# Editing a nanobody against a Stenotrophomonas HAD domain protein

The target is a HAD domain-containing protein from Stenotrophomonas, possibly a single domain of it, and the binder is a 114-residue nanobody.

Target sequence: MLSKLAGLLRAIGLTAPQSNATAPDVEQSPWREPRPGAVVVFVDVDGVLHRAENGSLEFAPVLTRVLLACPHADVVFSTNWRINASPEYLVNLLPPEVQDRVAGVTGVVEGQRFERELECMDYAERHGVLQFVAVDDNATLFLPGCHFLFRADRYDGLNDEAGARLSTWINFL

Starting nanobody: QVQLVESGGGLVQAGGSLRLSCAASGSTENIHIRGWYRQAPGKQRELVAAISNLGKIKYADSVKGRFTLSRDNAKNTVYLQMNSLKPEDTAVYYCNVLTSNEYWGQGTQVTVSS

Predicted starting complex, target first:
């Protein structure tokens, strides 16, 4: 309801200009809601889908296998890439057989310690997500002991062994 | 970074009971799942019972109704109460802790005599 209202207001010229990207494009969200009852997996890209910032996406196949092993899981990208990348670009980080599992991106919370944790929790609250995990290499963006963080090693990423452990955890939820 | 101390194994007659304990120490804030696996001679290691950080418990079908997993969060310890033991429960039992990494205890022998 509210996102349709926001879209309507923009169509008639009543939206404020967006000088700083703080959230996904709210004019017309290209994103669907997570499936009812889904476990949402918040996914960073750098240090997760490839080593450090090398851009290879060498571990995207591992995330694909996680999603196939965990049919109740939907992906929301929590990566800094979400700020400048189009929705189409982000969906295409994954192969077609799991692209329908991508439900969106987190909003932006700047100027706060532990901002990634806050961004994930804000998404979960706004979308009624009851079960979620976050896959991220940078633990400094989360409170110590954050119960939903799956910390990937920045230089080993979401490799096969980490993917198997993540799948085990998701399927336990 | 996580150390596991197992105890409670041994020899018991069929129909008897044992209680296994596994205490975790070190970097325990991020433990997602704790539990027990077992491996009998010539067999693959299999899940016996595990509990998530949110309290959900799962059991292998072969032990449901006979084994009970419980936890003491103050001691960072999980317990496996094994009742109505059968010779086929004979195995090495391993404590397992899942974080973003995986940790294993050294194993404790459980032998159930007929």

The site lies at the target's C-terminal end: a loop (G145 to H147), a strand (L149 to R151), a helix (R165, T168, W169, N171, F172) and the terminal L173. Numbering is sequential along each chain, with no antibody scheme. Structures and binding changes alike are computational predictions, not measurements. Each variant is compared with the parent, the best design so far, and edits are always in the binder.

## CDR2 and the target's C-terminus

The first variant combines K58M and N101W. K58, in CDR2, hydrogen-bonds to the backbone of target N171 and lies against F172, while N101, in CDR3, only grazes target R165. Predicted binding is greatly reduced, and no reliable pose emerges. Methionine cannot donate lysine's hydrogen bond and tryptophan adds considerable bulk, so either edit could be responsible.

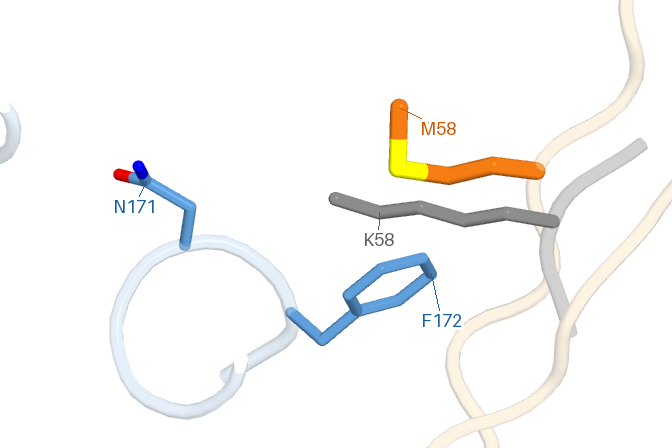
K58M beside target N171 and F172, with the old side chain in gray, the new one in orange and target residues in blue. Throughout, dashed lines are the polar contacts of just the one model drawn; the discussion ignores those that don't recur across predictions.

N53D and K58N both sit in CDR2, where N53 hydrogen-bonds to the backbone of target H147 and K58 reaches N171 and F172. The pair ranks far worse, with no dependable placement on the target. Aspartate lacks asparagine's donor group, and asparagine at 58 may be too short to stand in for lysine. Their effects cannot be separated.

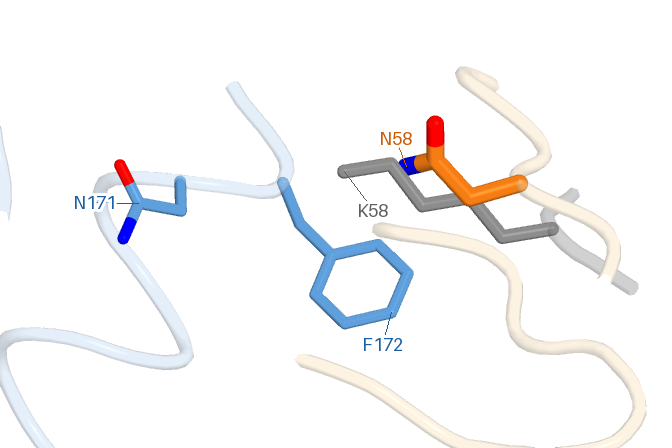
K58N near target N171 and F172.

L54V shortens a CDR2 leucine that just brushes target Q131. The modelled interface improves. V54 rests against target L173, binder S52 gains a hydrogen bond to the F172 backbone, and binder N53 gains one to W169, although K56 loses its bond to the L173 backbone. The smaller side chain probably lets the loop settle differently around the helix end. L54V is carried forward.

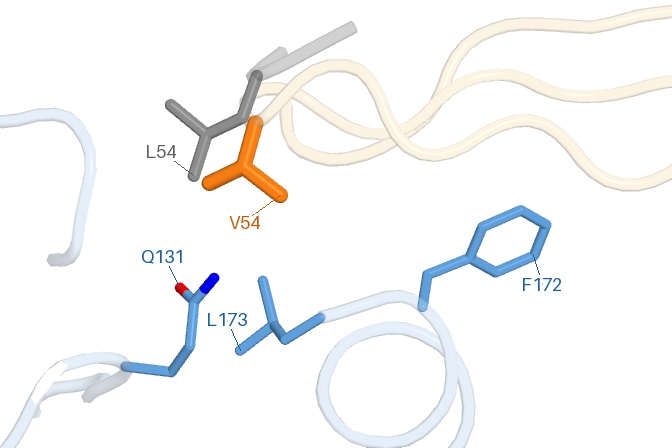
L54V with target Q131, F172 and L173.

## The strand and the aromatic face of the helix

S100Q alters a CDR3 serine that lies against target F150 and R151, hydrogen-bonds to the R151 backbone, and uses its own backbone to bond to R165. Predicted binding is essentially unchanged. Glutamine keeps the F150 contact and the R165 bond but gives up R151. Elsewhere, binder K56 regains its bond to L173 and binder E29 leaves G145. These shifts may offset one another, and the parent keeps serine.

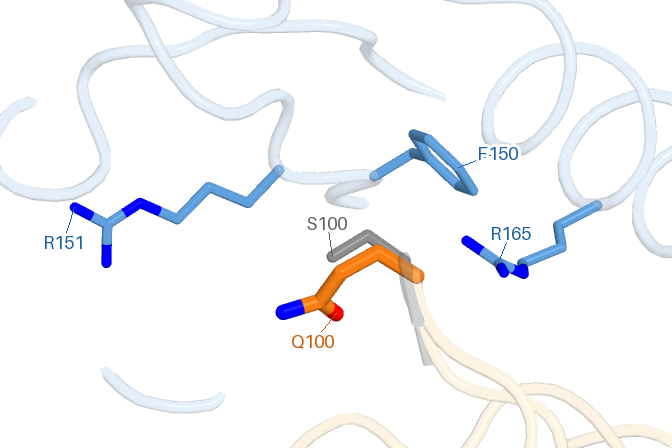
S100Q among target F150, R151 and R165.

S52F replaces the CDR2 serine that touches target F172 and hydrogen-bonds to its backbone. Computed binding goes down sharply, and the complex has no well-defined arrangement. A phenyl ring offers no hydrogen-bonding group and probably needs more room than exists this close to F172.

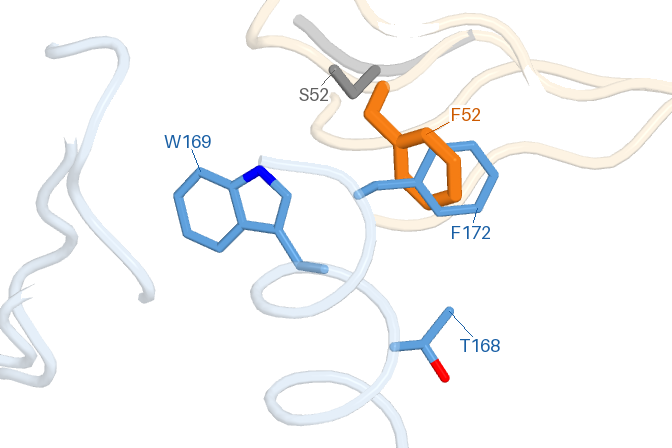
S52F, laid onto the parent's pose, with target T168, W169 and F172.

In CDR1, H32I replaces a histidine that hydrogen-bonds to the backbone of target L149 and leans on W169. This edit is predicted to destabilize the complex severely, leaving no trustworthy pose. Isoleucine is branched where histidine is flat, a shape that may fit poorly between the strand and the tryptophan.

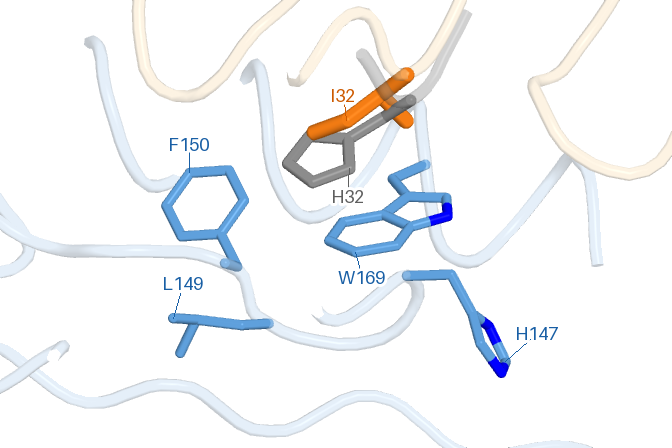
H32I with target H147, L149, F150 and W169.

H32F and S52N come together, changing the histidine that meets target L149 and W169 and the serine that meets F172. Predicted binding is improved. F32 gives up the hydrogen bond but nestles against L149, F150 and W169, while N52 preserves both the F172 contact and the backbone bond. Binder K56 recovers its bond to L173, as the N53 bond to W169 and the V54 contact with L173 disappear.

Set beside H32I, this suggests that a flat ring matters more at 32 than a hydrogen bond. Neither edit is tested alone, so the credit belongs to the pair, and both enter the parent.

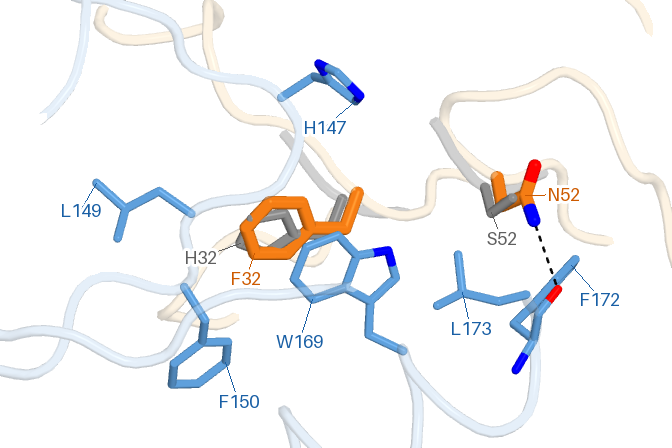
H32F and S52N with target H147, L149, F150, W169, F172 and L173.

## CDR3 beside F150 and R165

T99S removes a methyl group from a CDR3 threonine that only skims target F150 and R165. The variant ranks about level with the parent. Serine is just as loosely engaged, so the methyl appears to contribute little. T99 stays.

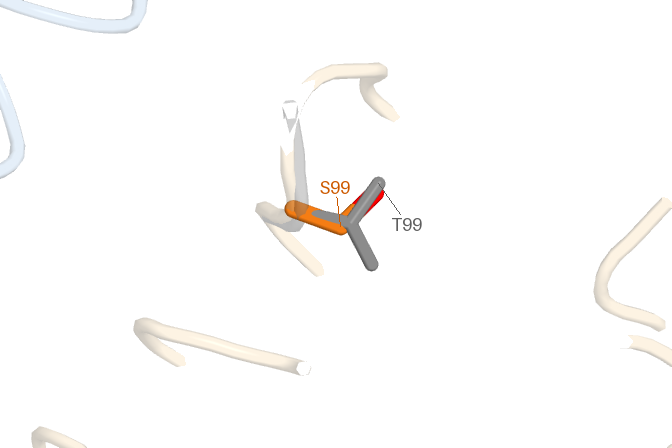
T99S, with no target residue close enough to be drawn.

T99W is paired with S100Q, replacing that lightly engaged threonine and the serine that meets target F150, R151 and R165. The modelled interface deteriorates badly, and the binder's position becomes uncertain. Because S100Q alone was neutral in an earlier parent, the bulky tryptophan is the likelier cause, though the combination could also matter. Sparse contacts need not mean spare room.

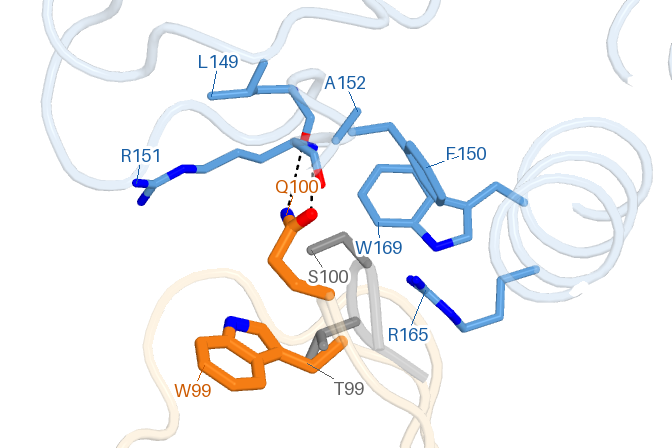
T99W and S100Q with target L149, F150, R151, A152, R165 and W169.

## The G145 loop and the helix surface

N30V changes a CDR1 asparagine that sits against target G145 and hydrogen-bonds to the C146 backbone. Computed binding goes up. Valine keeps the G145 contact without the hydrogen bond, and binder F32 loses touch with L149. These contacts do not explain the gain. Possibly a small nonpolar group is cheaper to bury here than an amide, which must shed its water. The parent now includes N30V.

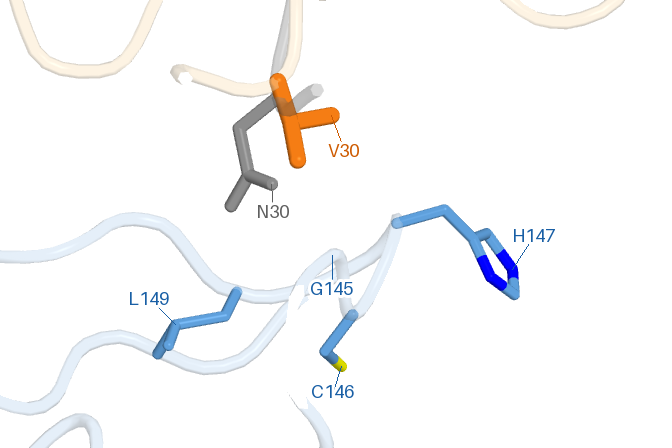
N30V beside target G145, C146, H147 and L149.

K56Y replaces the CDR2 lysine that runs along target F172 and hydrogen-bonds to the L173 backbone. The variant ranks worse. Tyrosine still touches F172, but the L173 bond is gone, as is the bond from binder K58 to N171. A flexible, positively charged side chain may suit the chain's end better than a rigid ring. The L173 bond alone is probably not the explanation, since L54V improved the prediction while losing it. K56 is retained.

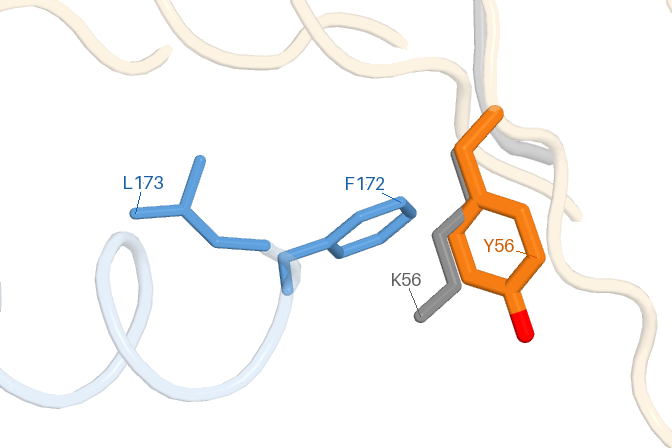
K56Y with target F172 and L173.

I33A and S100P affect CDR1 and CDR3 respectively. I33 spans target T168, W169 and F172, and S100 meets F150, R151 and R165. Predicted binding is heavily reduced, with no credible pose. Alanine would strip hydrophobic surface from the middle of the interface, while proline removes the serine hydroxyl and backbone NH and constrains the loop. Either could account for the loss.

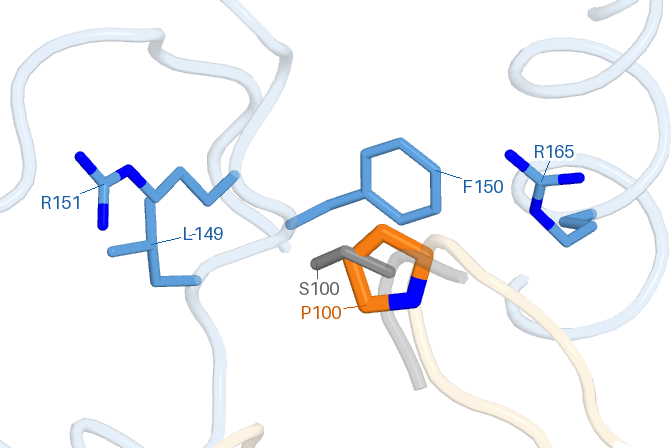
S100P near target L149, F150, R151 and R165.

I51V trims a CDR2 isoleucine that has only glancing contact with target F172. Computed binding hardly moves. Valine remains equally marginal, suggesting that the missing carbon does little at the interface, and the parent keeps I51.

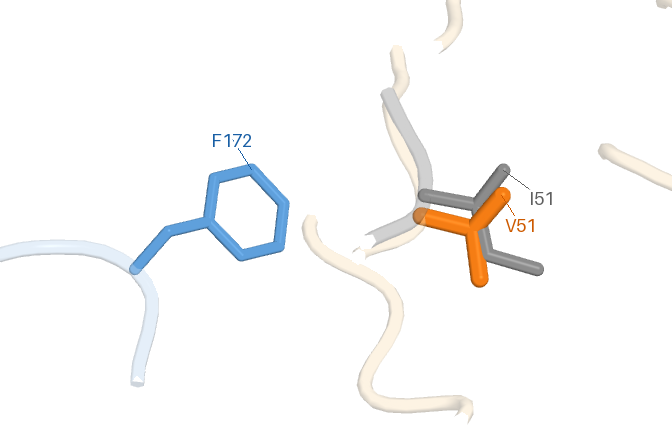
I51V near target F172.

V30Y and K56F replace the valine against target G145 and the lysine that meets F172 and L173. Together they are predicted to destabilize the complex greatly, and no convincing pose is found. Phenylalanine cannot make lysine's hydrogen bond, and a ring at 56 has already fared worse. Tyrosine at 30 may also crowd the target loop, but its share is unknown.

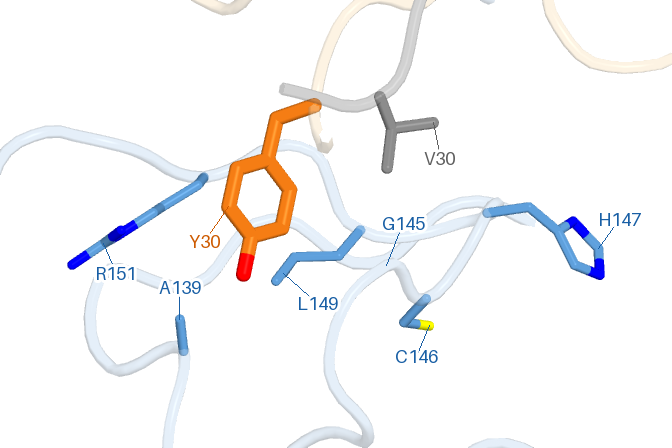
V30Y with target A139, G145, C146, H147, L149 and R151.

V30A shrinks the CDR1 valine that touches target G145. Predicted binding is about the same. Alanine contacts H147 instead, binder F32 regains L149, and binder K58 loses its bond to N171. Position 30 seems to accept either small nonpolar residue, and the K58 bond appears dispensable in this setting. V30 stays.

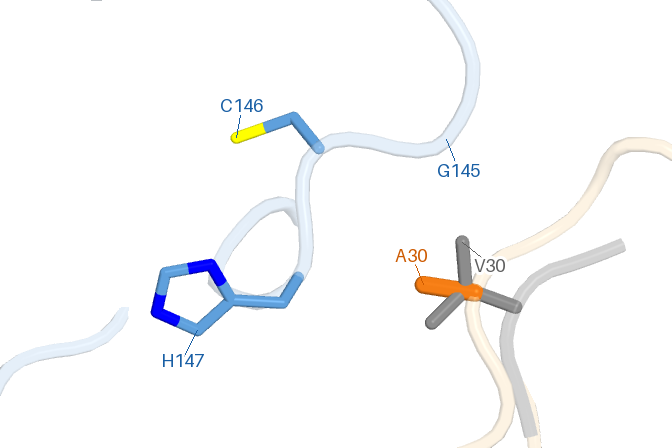
V30A beside target G145, C146 and H147.

## The complex as a whole

The best design carries N30V, H32F, S52N and L54V. It ranks far better than the starting nanobody, and its interface is predicted with confidence.

Final nanobody: QVQLVESGGGLVQAGGSLRLSCAASGSTEVIFIRGWYRQAPGKQRELVAAINNVGKIKYADSVKGRFTLSRDNAKNTVYLQMNSLKPEDTAVYYCNVLTSNEYWGQGTQVTVSS

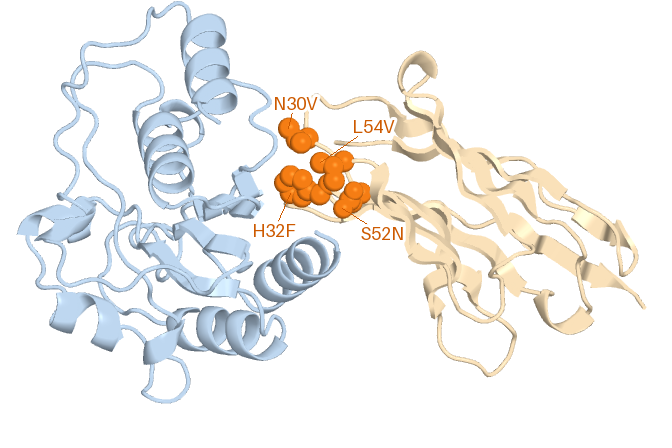
The whole final complex, with the target in pale blue, the binder in pale orange and side chains that differ from the start as orange spheres.

## What this target wants from a binder

The predictions favor hydrophobic cover for the target's aromatic residues. Binder F32 lies on F150 and W169, I33 on T168, W169 and F172, and L98 on R165, T168 and W169. A flat ring appears to suit position 32, whereas I33 and L98 are supported mainly by their contacts.

Around target F172, the predictions favor a close wrap by binder A50, N52, K56 and K58, with the latter three hydrogen-bonding to the backbones of F172, L173 and N171 respectively. Position 52 suits a compact polar residue, 56 prefers lysine to tyrosine, and 54 prefers valine to leucine. Lysine is the cautious choice at 58, although it is only ever replaced alongside another edit.

At the edges, a small nonpolar residue is favored at binder position 30, by the G145 loop. In CDR3, S100 bonds to target R151 and R165, with glutamine tolerated in its place, and E102 lies against R165. Conservative trimming at 51 or 99 makes little predicted difference.

The predictions argue against isoleucine at 32 and aromatic rings at 52 or 56. Large rings at 30, 99 or 101, alanine at 33, aspartate at 53 and proline at 100 also warrant caution, though each appears only in a paired variant and cannot be blamed alone.